Side-chain choices for a minibinder against a flavin reductase domain

The target, a flavin reductase domain-containing protein from Actinomycetes, poses a mixed chemical problem. Its site sets methionine, alanine and aromatic side chains beside loops rich in charged groups, so a binder has to cover nonpolar surface while accommodating polar atoms that would otherwise face water.

Target sequence: MAAGLTERTSIAGFREAMASFPSGVTIVTTTDQDGHWCGFTATSFCSLSMDPPLVLVCLARTARCHPGFRTARSWVIHTLTPGQAGLAMRFADRTADKFGGGEFVANAQGHPVLPGACAIVECDAYSQHEAGDHTILIGRVTAARVQAAEPAVYFRRGFRELSS

The starting binder has 79 residues: MEFVFFDNMDDKDVEELAKELEKFKKSPNIKLKYKIFPSGQDPDKYLAIVEIKYKDKNSEDAKKLKKFQDEFHKKLDEK

Computed backbone of the complex, before any changes:
């Protein structure tokens, strides 16, 4: 193999590069048009703007909860702690009863909120943009709070704890 | 305690992962639990979370498990 071919862009190379980027782990929640709670696990949460205060998350167009978020007027983003890795996996499991464990309470809009999360960001829908196989959900922050717990870190396909 | 995540798996990958993880469960140096489940975001794929606790990180069995993890991740990334 020529030296240049070992470094060419490939699906495997792209996935490996993404796994090398440490991120937090979040659960994003809302209420669908039928009044049912829904949510998903995301590592794509990031800040976008300070004025107005905007954040984004990316949701696969094939996700079971995608219709609920497409029409949602607001949602809640939860940064998880290391002890909540099981909860993160529950929200990634298509067959799981995501809300049956009793961890969630309704906020003023009726959306599920995880009181024990590391951080909680509530937002109103600002805009949505399709890009490839995902929808970018941009939210305008209406409330944000940070709690004493430290965040989980997702790195190289593993959940890590911060130390220091 | 380590948590290792696998994604992008088809049915054949699930069979292979489970088979190999069950072999490592027999090691006296490794305490291992895992769950494999269908993806909430991609209806054709499976995910797995593996919880690993090592009695001796430098044991031959621990090194073999780490090597398997790396090789399996590379295989899945190529799909």

Every structure and binding effect here is predicted by computation, and none comes from an experiment. Each step edits the current lead, meaning the best binder so far, and is compared with it.

1. Q: What happens with Glu22→Ser and His73→Gln, in the binder's first and second helices? A: The result is a predicted loss, and the starting design remains the current lead. Beforehand, His73 rests against target Arg157, while Glu22 has no consistent partner on the target. The variant cannot be placed reliably, so its contacts are unknown. Position 73 is the more obvious suspect, but either edit could be responsible.

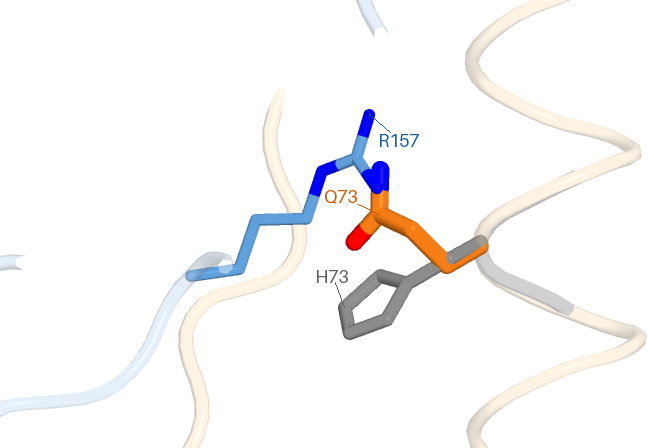
His73→Gln near target Arg157, with the variant laid onto the earlier design's pose, the old side chain gray, the new one orange and the target blue. Only one of the repeated predictions is pictured each time, with dashes for its possible hydrogen bonds; a bond that most other predictions lack is treated as absent in the text.

2. Q: How does Gly40→Asp, in a binder loop, fare? A: The modelled interface improves greatly, and Asp40 is carried forward. Glycine offers only backbone hydrogen bonds, to target Arg64, Ala92 and Arg94. Aspartate retains the bond to Ala92, packs against that residue and forms a salt bridge with target Lys98. A negative charge in this basic region probably explains the gain, which comes even though binder Gln41 loses contact with target Ala60.

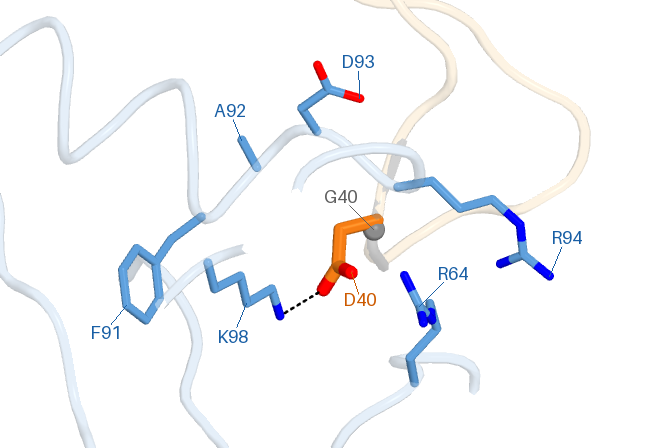
Gly40→Asp among target Arg64, Ala92, Arg94 and Lys98.

3. Q: What follows from Gln41→His in that loop, together with His73→Tyr? A: The modelled interaction gets weaker, so neither is kept. His41 preserves a backbone hydrogen bond to target Thr62, but lacks glutamine's bond to the target's Thr41 backbone and its contact with Ala63. Tyr73 still meets target Arg157. A poorer loop fit is plausible, although a cost from tyrosine cannot be excluded.

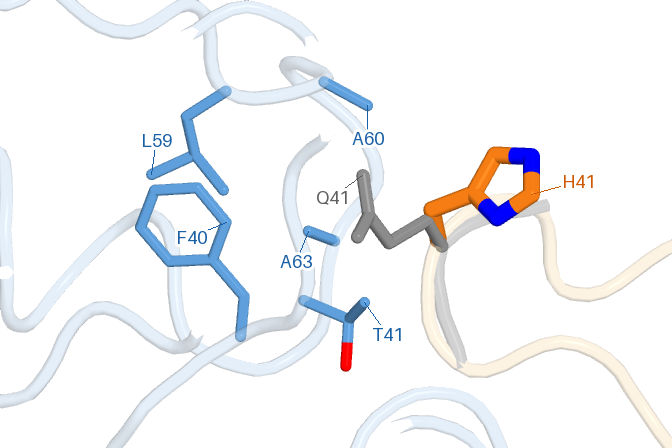
Gln41→His beside target Thr41, Ala60 and Ala63.

4. Q: What do Phe3→Tyr and Phe37→Asn do in the binder's first and second strands? A: Predicted binding is about the same, and the current lead stands. Tyr3 keeps the backbone pairing and packing with target Phe159 and also reaches Ala85. The smaller, polar Asn37 still touches target Asp93 but gives up Met89 and Ala92. Either both edits are tolerated or their effects cancel.

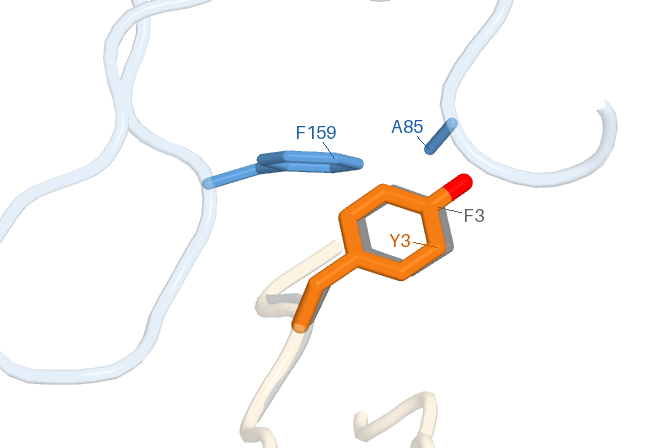
Phe3→Tyr with target Ala85 and Phe159.

5. Q: How about Phe3→Gln with Ile49→Phe, in the binder's third strand? A: The pair is predicted to improve binding, and both edits join the current lead. Gln3 maintains the packing and backbone bond with target Phe159, so neither requires a ring at position 3. Phe49 touches target Met89 and Phe159, as isoleucine does, while binder Phe5 stops packing against target Arg157. The larger side chain at 49 may cover the nonpolar patch more fully, but the contacts do not establish this.

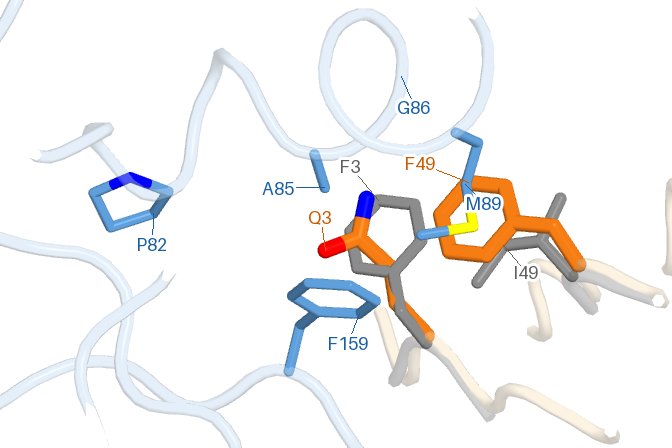
Phe3→Gln and Ile49→Phe near target Ala85, Gly86, Met89 and Phe159.

6. Q: What is the effect of Lys79→Arg, at the binder's C-terminus? A: The modelled interaction hardly changes, and lysine stays. Lys79 only grazes target Ile11 and Arg15, whereas Arg79 hydrogen-bonds to Arg15 through its backbone. Binder Gln41 also regains contact with target Ala60. The charge is unchanged and the new bond does not use the arginine side chain of the binder, which may be why little follows.

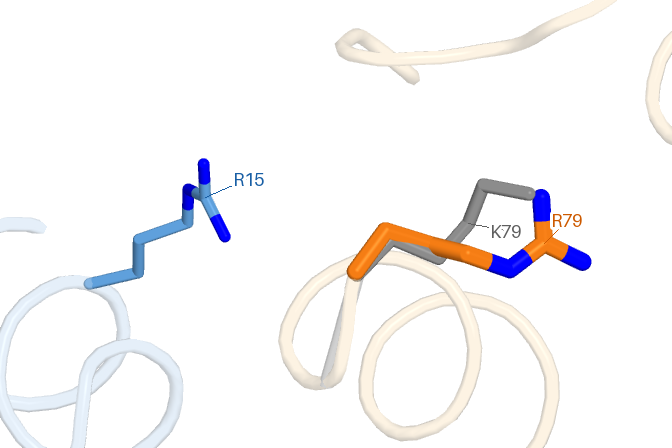
Lys79→Arg next to target Arg15.

7. Q: What comes of combining Asp40→His with His73→Glu? A: The modelled interface deteriorates, and both are dropped. His40 touches more of the target, including Arg64, Cys65 and Arg94, but replaces the Lys98 salt bridge with a hydrogen bond. Glu73 lies against target Arg157 without forming a salt bridge. Broader packing by a mostly neutral histidine may not repay the lost charge pair, though Glu73 could contribute too.

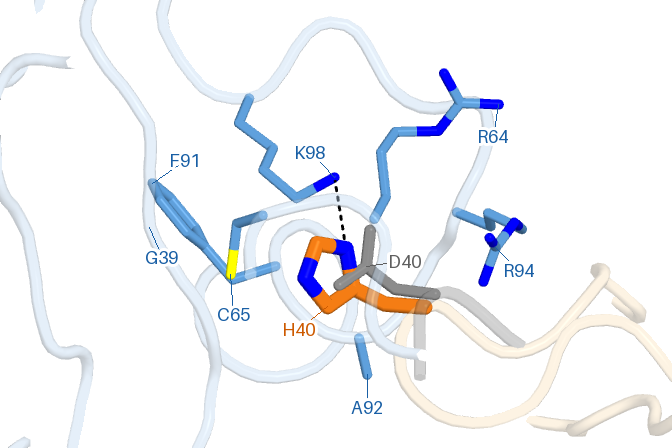
Asp40→His amid target Arg64, Cys65, Ala92, Arg94 and Lys98.

8. Q: How do Phe5→Val, in the first strand, and Asp77→Gln, in the second helix, fare? A: They give a predicted gain and are carried forward. Val5 retains the backbone bond to target Arg157 and the packing with Met89 and Tyr154, and adds Phe159. Binder Phe49 now reaches target Gly86. Gln77 trades a salt bridge with target Arg157 for a hydrogen bond, stays against Arg15 and touches Glu16 instead of Ala12. Compact, strand-favoring valine may let the sheet settle better, but neither edit is tested alone.

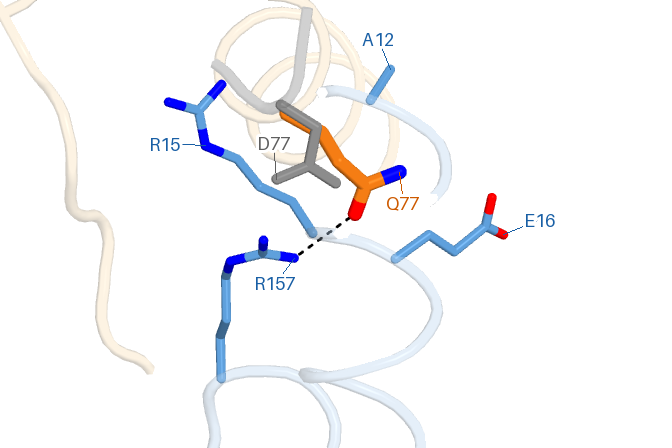
Asp77→Gln with target Ala12, Arg15, Glu16 and Arg157.

9. Q: What does the loop edit Pro43→Glu do? A: Predicted binding stays roughly level, so proline remains. Pro43 leans on target Thr62, while glutamate leans on Arg94 without forming a salt bridge. Binder Leu47 also loses contact with target Ala92. Merely placing an acid near an arginine does not ensure a useful charge pair.

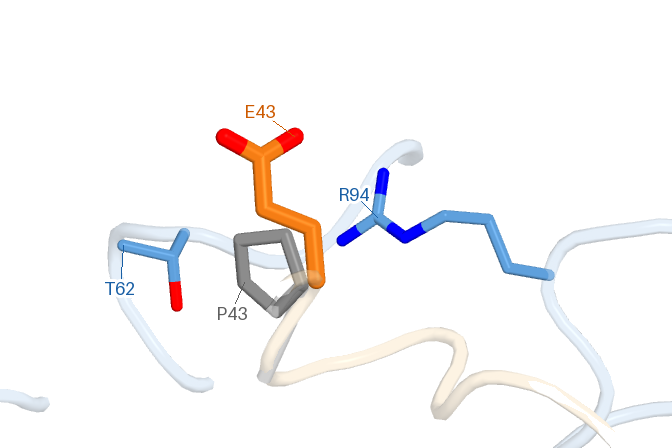
Pro43→Glu with target Thr62 and Arg94.

10. Q: What follows from reversing a charge in the second helix with Glu78→Lys? A: There is no appreciable predicted change, and the edit is left out. Glutamate just brushes target Ala12, and lysine packs against it. Alanine offers no charged partner to either, which probably explains the indifference.

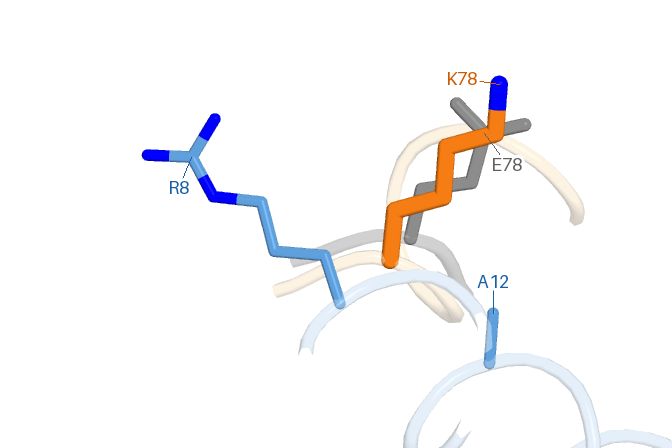
Glu78→Lys near target Arg8 and Ala12.

11. Q: What happens when Gln41→Lys accompanies the reversion Gln77→Asp? A: The modelled interface is about as good as before, and both glutamines stay. Lys41 keeps target Ala60 and Thr62 but loses Thr41 and Ala63, and binder Pro38 and Ser39 shed contacts with target Arg94. Asp77 restores the salt bridge to target Arg157. These changes may offset one another, or each may matter little.

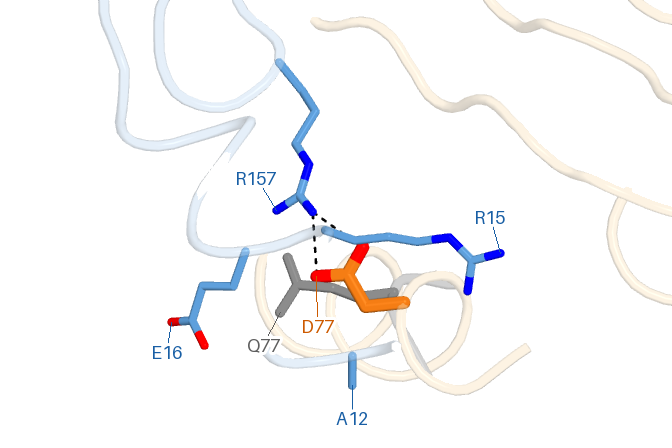
Gln77→Asp beside target Ala12, Arg15, Glu16 and Arg157.

12. Q: How does Gln41→Tyr fare alone? A: Predicted binding is essentially unchanged, and the current lead stands. Like glutamine, tyrosine hydrogen-bonds to the backbone of target Thr41. It also bonds to the target's Phe91 backbone and touches Phe40 and Ala92, while leaving Ala60. Binder Asp40 gains a salt bridge with target Arg64 but loses its backbone bond to Arg94. The site appears to have room for a large polar side chain without rewarding it.

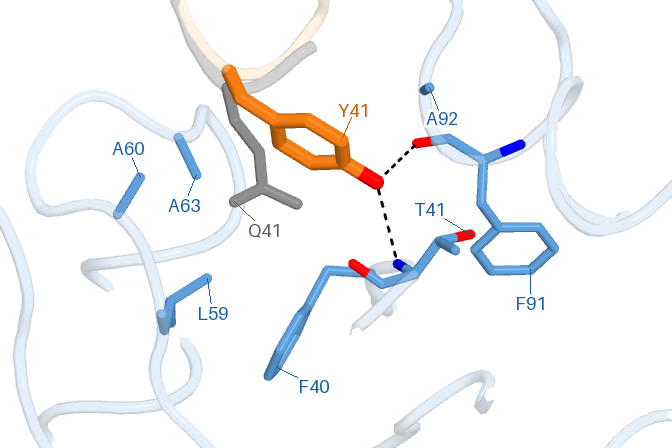
Gln41→Tyr among target Phe40, Thr41, Ala63, Phe91 and Ala92.

13. Q: What is the effect of Val5→Met with Gln77→Trp? A: Together they are predicted to impair binding, and neither is adopted. Met5 keeps target Met89 but packs against Arg157 in place of Tyr154 and Phe159. Trp77 reaches target Ala19 and forfeits the hydrogen bond to Arg157. Lost contact with the aromatic rings, the missing polar bond or both could account for the result.

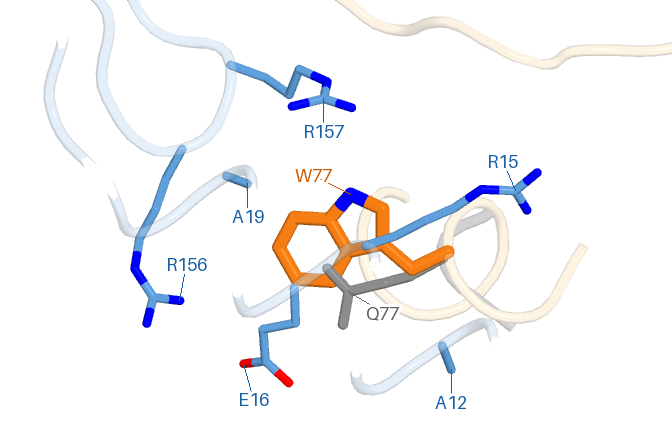
Gln77→Trp near target Arg15, Glu16, Ala19 and Arg157.

14. Q: What comes of Pro38→Asp, at the end of the second strand, plus Gln41→Leu? A: The modelled interaction gets much weaker, and both are discarded. Asp38 keeps its backbone bond with target Arg94 but no longer packs against it, and leucine's side chain cannot hydrogen-bond to target Thr41. The salt bridge from binder Lys35 to target Asp93 also disappears, as does the backbone bond from binder Asp40 to target Arg64. Proline's rigidity may help organize this stretch, though its role cannot be separated from the effect of leucine.

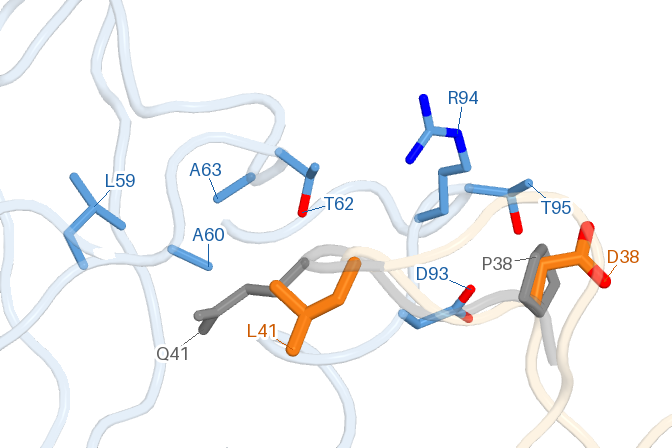
Pro38→Asp and Gln41→Leu with target Thr62, Ala63, Asp93, Arg94 and Thr95.

15. Q: How does the binder respond to Phe37→Trp and Asp40→Met? A: The predicted loss is large, so the current lead is retained. In that lead, Phe37 covers target Met89, Ala92 and Asp93, and Asp40 pairs with target Lys98. The variant has no dependable bound arrangement, so new contacts cannot explain the result. Methionine cannot form the salt bridge, and tryptophan might crowd its neighbors, but both explanations are inferences.

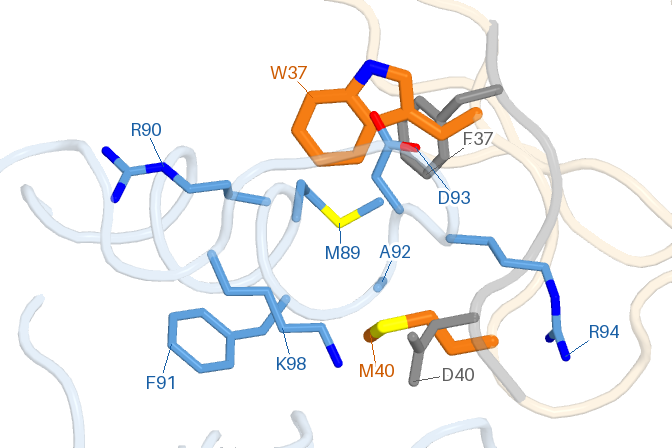
Phe37→Trp and Asp40→Met, laid onto the earlier design's pose, near target Met89, Ala92, Asp93 and Lys98.

16. Q: What do Phe37→Arg and Phe49→Asn do together? A: The modelled interface deteriorates sharply, and both phenylalanines stay. Arg37 gains a salt bridge with target Asp93 and a hydrogen bond to the Met89 backbone, but leaves Ala92. Asn49 keeps only target Met89, losing Ala85, Gly86 and Phe159. Because position 37 loses its ring in step 4 without a net cost, uncovering the nonpolar patch at 49 is a likely cause, although arginine may bring its own penalty.

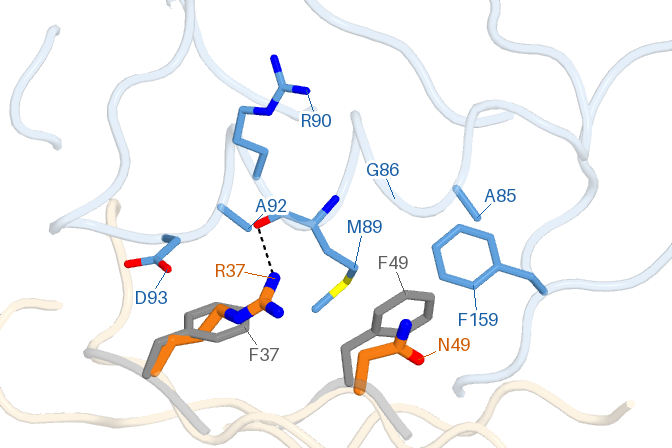
Phe37→Arg and Phe49→Asn with target Ala85, Gly86, Met89, Asp93 and Phe159.

The best design overall is the lead from step 8, which carries Phe3→Gln, Phe5→Val, Gly40→Asp, Ile49→Phe and Asp77→Gln. It shows a large predicted gain over the start, and its interface is modelled with confidence.

Final sequence: MEQVVFDNMDDKDVEELAKELEKFKKSPNIKLKYKIFPSDQDPDKYLAFVEIKYKDKNSEDAKKLKKFQDEFHKKLQEK

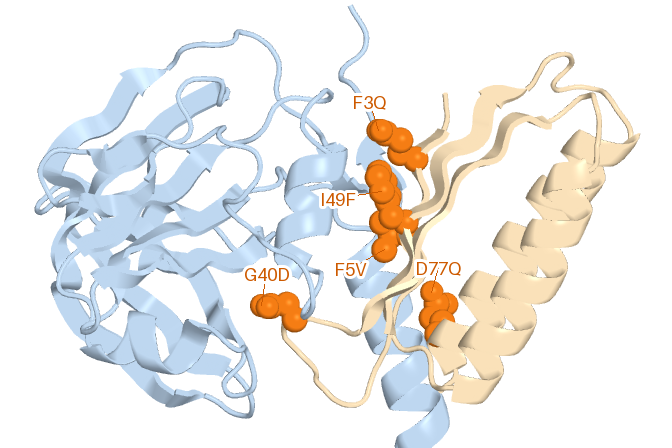
The whole final complex, with the target pale blue, the binder pale orange and the side chains that differ from the start as orange spheres.

The predictions most clearly favor aspartate at binder position 40, facing target Lys98, since this is the only gain traced to a single edit. They also favor nonpolar cover for target Met89, Tyr154 and Phe159, supplied by a compact valine at 5 and a phenylalanine at 49, though that evidence comes from paired edits. Binder positions 3 and 5 pair their backbones with target Phe159 and Arg157, and position 3 need not be aromatic.

Around this core, the favored binder keeps Lys35 opposite target Asp93, with Phe37 and Pro38 packed nearby. Position 41 accepts glutamine or tyrosine, both able to hydrogen-bond to the target backbone. Near target Arg157, the predictions favor keeping His73, since every variant that replaces it fares worse, always alongside another edit. They also favor a polar partner such as glutamine or aspartate at 77. The edits at 43, 78 and 79 make little difference.

With the same caution about pairs, the predictions argue against removing the charge at 40, placing a small polar residue at 49, enlarging 5 and 77 together, or combining aspartate at 38 with leucine at 41. Tryptophan and arginine at 37 appear only in variants with large predicted losses.